Substitutions in a minibinder against a Nocardia recombinase

The target is a resolvase/invertase-type recombinase catalytic domain-containing protein from Nocardia terpenica: MLRAVGYINSALPGWPNNEDRVQRHARSLGYHLARVLVYSTSTVDDPIARLLNTARNYDAAAVITPTLEHIGGDPAPIRAVCDLEIIYPATTYART

The starting binder has 83 residues: HLSDEEFFALIDRLEIFLKEQLRKVRERIEEEGPTEEKEEEEDALIYFLAKIDYFKKQGKAPQKHRDRFLRKLREYIERFILN

Predicted structure:
């Protein structure tokens, strides 16, 4: 079973419900959800860099996150490492 | 079941404890370098502190969210504090 890492920006609205949504989305796509990270720039110096380091450490096939806004709007840094799975709207940005 | 007042008093006390644990694990990471286990501990602490801040800003915490928070907190304590 392929692994995924969930990512939630805690500064954005909907956070507690988004935790459940990431879990359900991973299950629906057949991923093992290894970790769910909940960061913001107030708690972590470089949240995207830390996310990517975690994804590499877990050999994640995907990062799952509610919307592009959660990762700052640009899929490219994540796509260099693995697939990016957005929930709203349900979209796969394949690894490059 | 904790009342709302009891729950918010509890998370005020937990916040103090968790901030100290975060300071300690960050110090260990700086002094000894990161490991997967140290980063897992740090991430758990970041999660709990972010959740406490969220509950305080909302002024409410539905029972489902309290239960998940307390369950994850118990798992953290058993793994990183009591072992």
């Amino acid at each position: 079973m392929l692994r995924a890492v969930g990512y939630i920006n805690s500064a954005l609205p909907g956070w507690p419900n988004n935790e459940d949504r990431v879990q359900r989305h991973a299950r629906s796509l057949g991923y093992h959800l290894a970790r769910v990270l909940v960061y913001s720039t107030s708690t972590v110096d470089d949240p995207i860099a830390r996310l990517l380091n975690t994804a590499r450490n877990y050999d994640a096939a995907a990062v799952i996150t509610p919307t592009l806004e959660h990762i700052g709007g640009d899929p490219a840094p994540i796509r260099a490492v693995c697939d990016l799975e957005i929930i709203y709207p349900a979209t796969t940005y394949a690894r490059t | 079941h904790l009342s709302d007042e009891e729950f918010f008093a509890l998370i005020d006390r937990l916040e103090i404890f968790l901030k100290e644990q975060l300071r300690k694990v960050r110090e260990r990471i700086e002094e000894e370098g990161p490991t997967e286990e140290k980063e897992e501990e740090e991430d758990a602490l970041i999660y709990f502190l972010a959740k406490i801040d969220y509950f305080k800003k909302q002024g409410k915490a539905p029972q489902k969210h309290r239960d998940r928070f307390l369950r994850k907190l118990r798992e953290y304590i058993e793994r990183f504090i009591l072992n």

The target site offers nonpolar surface at Trp15, Pro16 and Val38, near acidic Glu19 and Asp20. Another patch combines basic Arg35 and Arg50 with Tyr39. All structures and binding outcomes here are computed, not measured. Each candidate is built on and compared with the template, the best design so far, which changes only when outperformed. Substitutions are always in the binder.

1. Binder Ala50 grazes target Trp15, Lys51 lies against Trp15 and pairs with Glu19, and Arg68 pairs with Glu19 and Asp20. What do Ala50 to Asn, Lys51 to Glu and Arg68 to Glu do to predicted affinity? Prediction: They reduce it sharply. No reliable complex emerges, probably because two new carboxylates face an acidic patch.

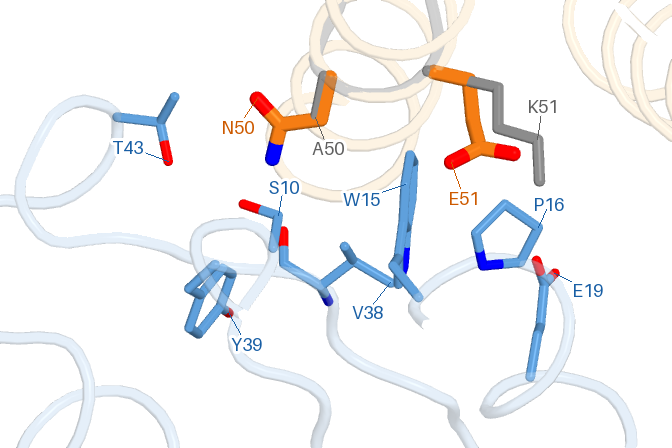
Lys51 to Glu and Ala50 to Asn overlaid on the template pose near target Trp15 and Glu19, with old side chains gray, new ones orange and target residues blue. These views use one predicted model apiece and draw its polar contacts as dashes; the discussion ignores those that don't recur across predictions.

2. Binder Arg26 hydrogen-bonds to the backbone of target Thr43, Ile46 rests against that threonine, and Arg68 pairs with Glu19 and Asp20. Would Arg26 to Tyr, Ile46 to Val and Arg68 to Lys make modelled binding worse or better? Prediction: Much worse. The binder's placement becomes uncertain. Either arginine's reach may matter, as may isoleucine's extra carbon.

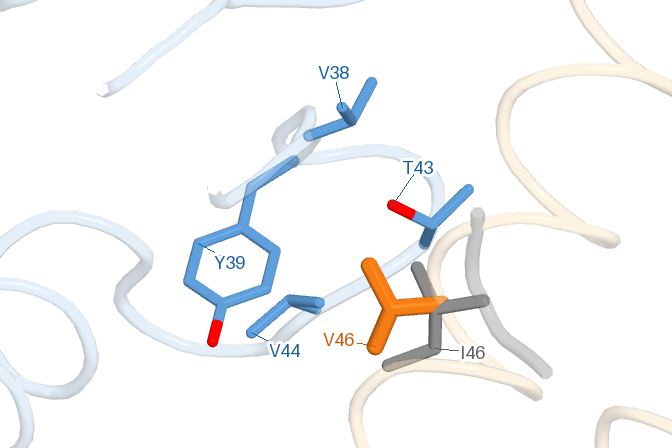
Ile46 to Val near target Thr43 and Val44.

3. Binder Glu42 and Asp43 form salt bridges with target Arg50, Asp43 also engages Arg35 and Tyr39, and Lys64 pairs with Asp20. True or false: Glu42 to Tyr, Asp43 to Pro and Lys64 to Arg loosen predicted binding? Prediction: True, greatly. No dependable pose is found. Losing both acids likely leaves the target arginines unpaired, and proline may distort the binder's second helix.

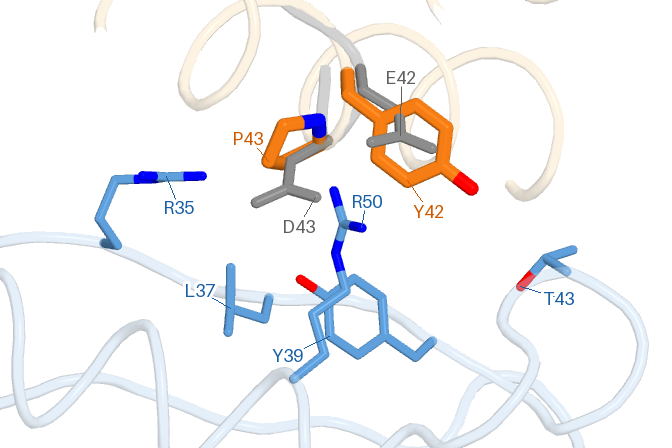
Asp43 to Pro and Glu42 to Tyr overlaid on the template pose near target Arg35 and Arg50.

4. Binder Glu40 hydrogen-bonds to target Tyr58, and His65 sits against Pro16. Would Glu40 to Ile and His65 to Tyr give a better predicted binder? Prediction: Yes, a far better one, which becomes the template. Tyr65 keeps the Pro16 contact and adds a hydrogen bond to target Asn17, while Ile40 only brushes Arg35 and Tyr58. Tyrosine's longer reach plausibly helps, but neither substitution is tested alone.

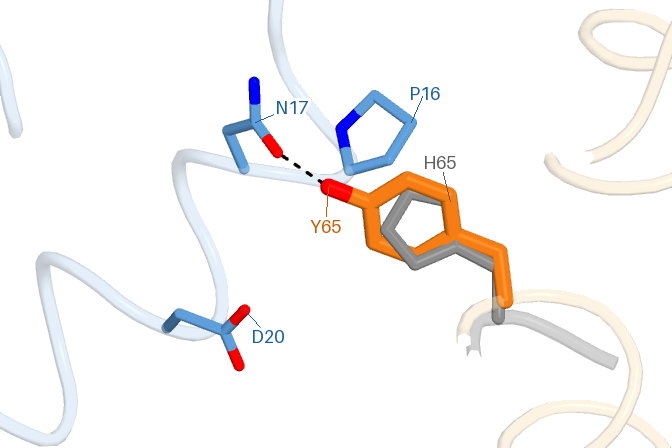
His65 to Tyr near target Pro16 and Asn17.

5. Binder Glu42 pairs with target Arg50; Tyr47 contacts Trp15 and Val38 and hydrogen-bonds to Glu19; Tyr54 covers Trp15 and Pro16. Does computed binding rise after Glu42 to Gln, Tyr47 to Phe and Tyr54 to Phe? Prediction: No, it falls steeply. The candidate has no convincing pose despite similar side-chain shapes, suggesting that the lost charge or hydroxyls matter.

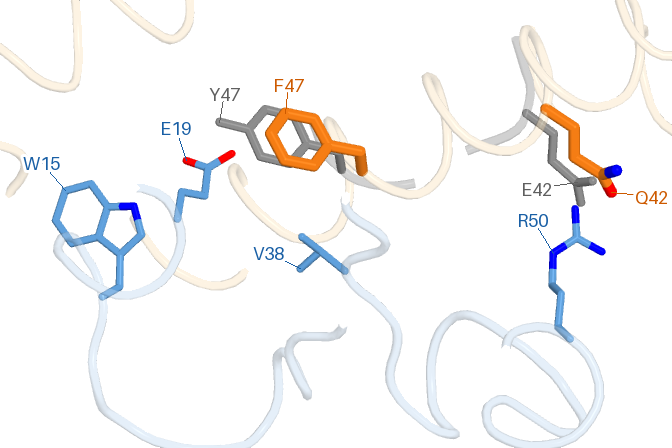
Tyr47 to Phe and Glu42 to Gln near target Glu19 and Arg50.

6. Binder Ile40 brushes target Arg35 and Tyr58, and Ile46 now rests on Val44. What do Ile40 to Gln and Ile46 to Ser do to expected affinity? Prediction: They reduce it greatly. New contacts cannot be assigned, but small, polar serine probably replaces isoleucine's nonpolar packing poorly.

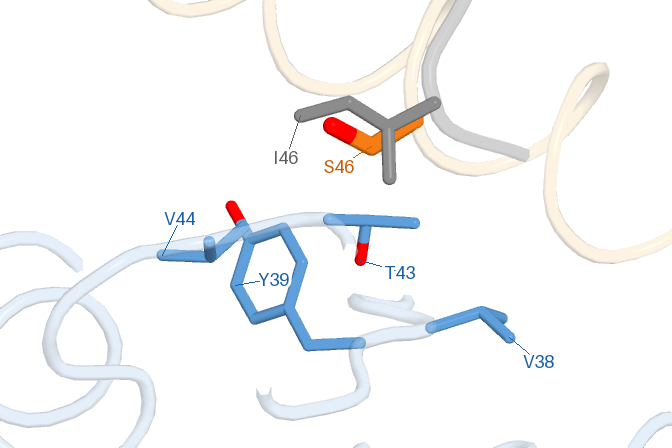
Ile46 to Ser near target Tyr39 and Val44.

7. Binder Glu42 and Asp43 engage the target's basic patch, while Tyr47 meets Trp15, Glu19 and Val38. Would Glu42 to Lys, Asp43 to Glu and Tyr47 to Trp make modelled binding worse or better? Prediction: Far worse. No trustworthy arrangement results. Lysine may repel target Arg50, and the bulkier tryptophan lacks tyrosine's hydroxyl.

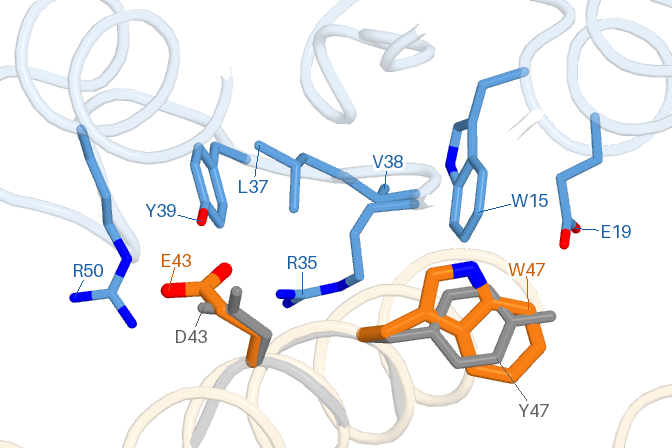
Asp43 to Glu and Tyr47 to Trp overlaid on the template pose near target Arg35, Arg50 and Trp15.

8. Binder Glu36 hydrogen-bonds to target Tyr58, and Asp43 holds Arg35, Arg50 and Tyr39. True or false: Glu36 to Leu and Asp43 to Glu weaken predicted binding? Prediction: True, by a wide margin. Leu36 leans on Tyr58, while Glu43 keeps the old partners and adds target Leu37 and Thr54. These contacts do not readily explain the drop, though the lost hydrogen bond or strain from the longer acid could contribute.

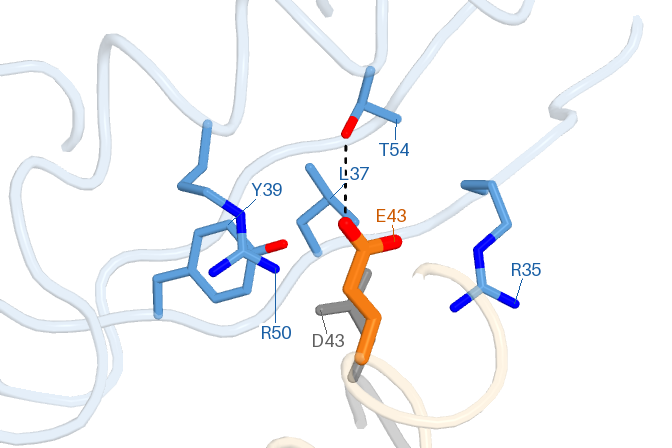
Asp43 to Glu among target Arg35, Tyr39, Arg50 and Thr54.

9. Binder Glu39 skims target Arg35, Arg50, Asn53 and Asn57; Ile46 touches Val44; Tyr65 meets Pro16 and Asn17. Would Glu39 to Pro, Ile46 to Asp and Tyr65 to His give a better predicted binder? Prediction: No, a much worse one. Its position is unresolved. Proline may disrupt the helix, aspartate puts charge at a nonpolar contact, and histidine probably forfeits the Asn17 bond.

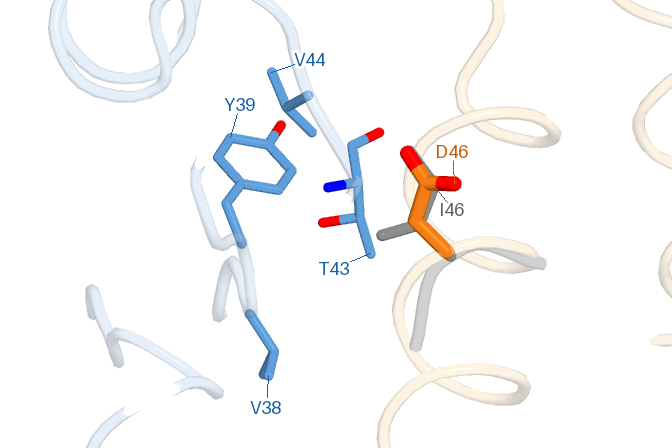
Ile46 to Asp overlaid on the template pose near target Thr43 and Val44.

10. Binder Ile40 lightly touches target Arg35 and Tyr58, and Glu42 pairs with Arg50. Does computed binding rise after Ile40 to Val and Glu42 to Arg? Prediction: No, it falls sharply. Val40 keeps the same light contacts, but Arg42 lies against the similarly charged Arg50. Repulsion in place of a salt bridge is the likelier cause.

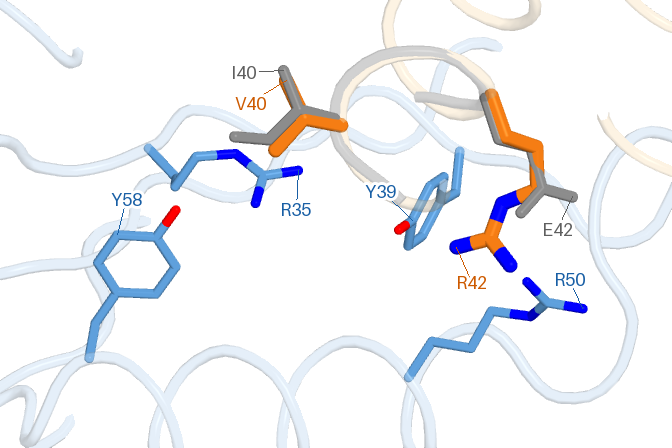
Glu42 to Arg and Ile40 to Val near target Arg50 and Tyr58.

11. Binder Glu42 pairs with target Arg50, Ile46 touches Val44, and Tyr47 meets Trp15, Glu19 and Val38. What do Glu42 to Asp, Ile46 to Leu and Tyr47 to Leu do to predicted affinity? Prediction: They cut it severely. Asp42 keeps the salt bridge, Leu46 shifts to target Tyr39, and Leu47 loses Glu19. Despite some added packing elsewhere, binder Lys64 and Arg68 lose their respective bridges to Asp20 and Glu19, and binder Arg26 approaches target Arg50. The interface may have shifted into a poorer charge match.

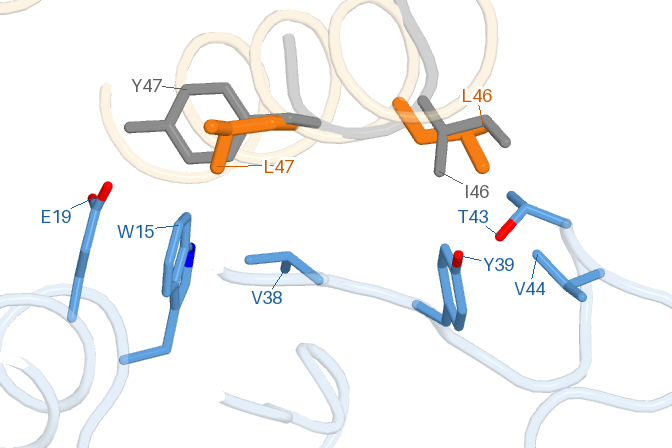
Tyr47 to Leu and Ile46 to Leu near target Trp15, Glu19 and Tyr39.

12. Binder Asp12 and Ile16, in the first helix, make no lasting target contact, while Lys64 pairs with target Asp20. Would Asp12 to Ser, Ile16 to Pro and Lys64 to Ser make modelled binding worse or better? Prediction: Better, and this candidate becomes the template. None of the new residues steadily touches the target. Binder Ala50, Lys51 and Arg68 gain packing against Trp15, Pro16 and Glu19 respectively, while Tyr54 leaves Trp15 and Arg68 loses its Glu19 salt bridge. The helices may settle differently, but the contacts offer no clear explanation.

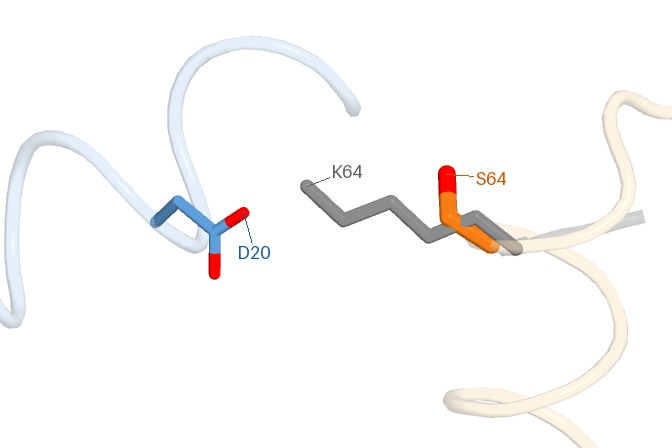
Lys64 to Ser near target Asp20.

13. Binder Ala50 sits against target Trp15, while Lys51 lies along Trp15 and Pro16 and pairs with Glu19. True or false: Ala50 to Glu and Lys51 to Met loosen predicted binding? Prediction: True, greatly. Glu50 adds hydrogen bonds to target Ser10 and Ser40, and Met51 keeps the packing without the salt bridge. Binder Tyr65 also loses its Asn17 bond. Removing a positive charge and adding a negative one near the acidic patch probably outweighs the new contacts.

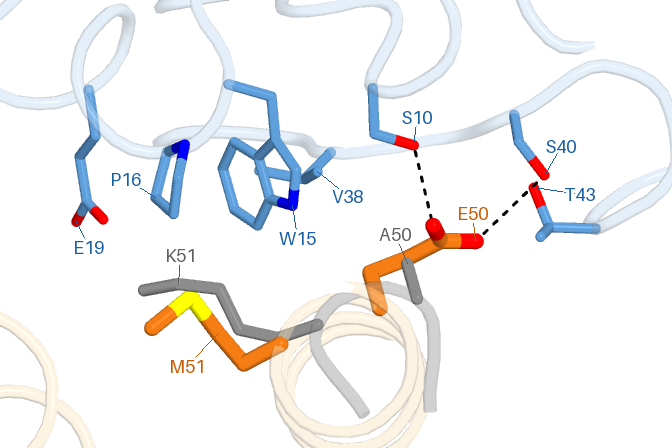
Ala50 to Glu and Lys51 to Met near target Ser10, Trp15 and Glu19.

14. Binder Arg26 bonds to the backbone of target Thr43, and Ile40 grazes Arg35 and Tyr58. Would Arg26 to Thr and Ile40 to Met give a better predicted binder? Prediction: No, a far worse one. It cannot be placed reliably. Threonine is probably too short to reach Thr43, though methionine may also fit poorly.

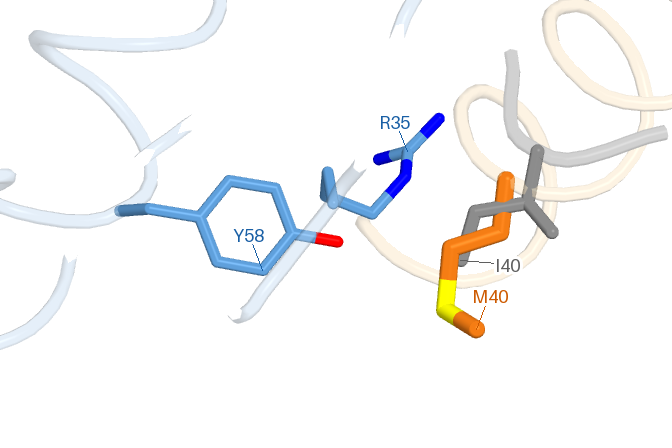
Ile40 to Met near target Arg35 and Tyr58.

15. Binder Arg26 and Ile40 start with those same contacts to target Thr43, Arg35 and Tyr58. Does computed binding rise after Arg26 to Tyr and Ile40 to Phe? Prediction: No, it drops steeply. No clear binding mode appears. Tyrosine may miss the backbone bond, and either rigid ring could crowd its neighbours.

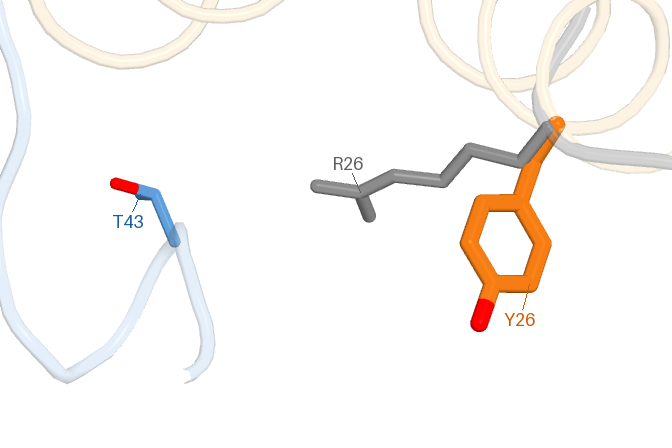
Arg26 to Tyr overlaid on the template pose near target Thr43.

16. Binder Ile40 skims target Arg35 and Tyr58, Asp43 holds the basic patch, and Arg68 rests on Glu19 and pairs with Asp20. What do Ile40 to Pro, Asp43 to Glu and Arg68 to Ala do to expected affinity? Prediction: They reduce it greatly. The pose is uncertain; a bent helix, an overlong acid and a missing salt bridge are all plausible causes.

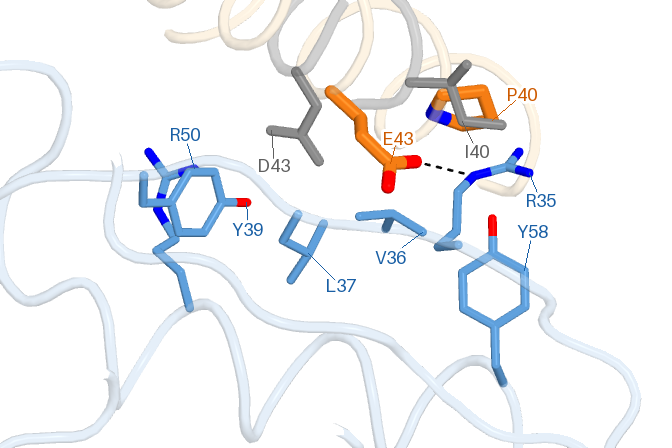
Asp43 to Glu and Ile40 to Pro near target Arg35, Arg50 and Tyr58.

Candidate 12 is the best design, predicted to bind far better than the start. It carries Asp12 to Ser, Ile16 to Pro, Glu40 to Ile, Lys64 to Ser and His65 to Tyr: HLSDEEFFALISRLEPFLKEQLRKVRERIEEEGPTEEKEIEEDALIYFLAKIDYFKKQGKAPQSYRDRFLRKLREYIERFILN

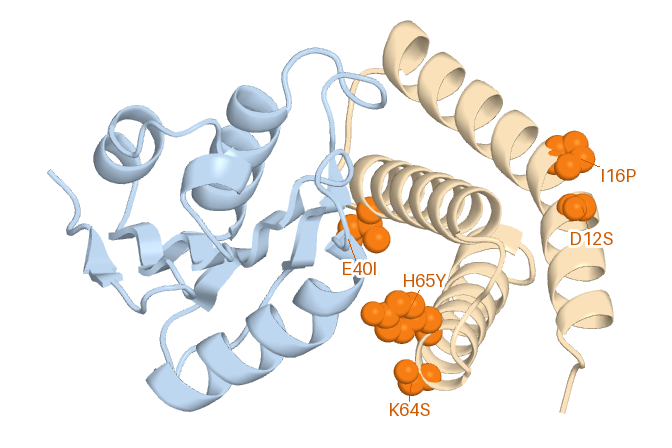
The final complex, with the target pale blue, the binder pale orange and the changed side chains as orange spheres.

The predictions favor a binder that complements both charged patches, although grouped substitutions leave each position's role an inference. For the target's basic patch, they favor acids, binder Glu42 and Asp43. For the acidic patch, they favor long, positive Lys51 and Arg68. Around target Trp15 and Pro16, they favor small Ala50 and tyrosines at binder positions 47, 54 and 65, with Tyr47 hydrogen-bonding to Glu19 and Tyr65 to Asn17. Nonpolar Ile46, now against target Tyr39, and hydrogen bonds from binder Arg26 and Glu36 complete the interface, with Ile40 at its edge.

The predictions disfavor candidates that bring like charges together, put proline in the second helix, make binder position 46 polar or replace Tyr47. Even conservative Asp43 to Glu appears only in much poorer candidates, and extra contacts alone do not ensure better predicted binding.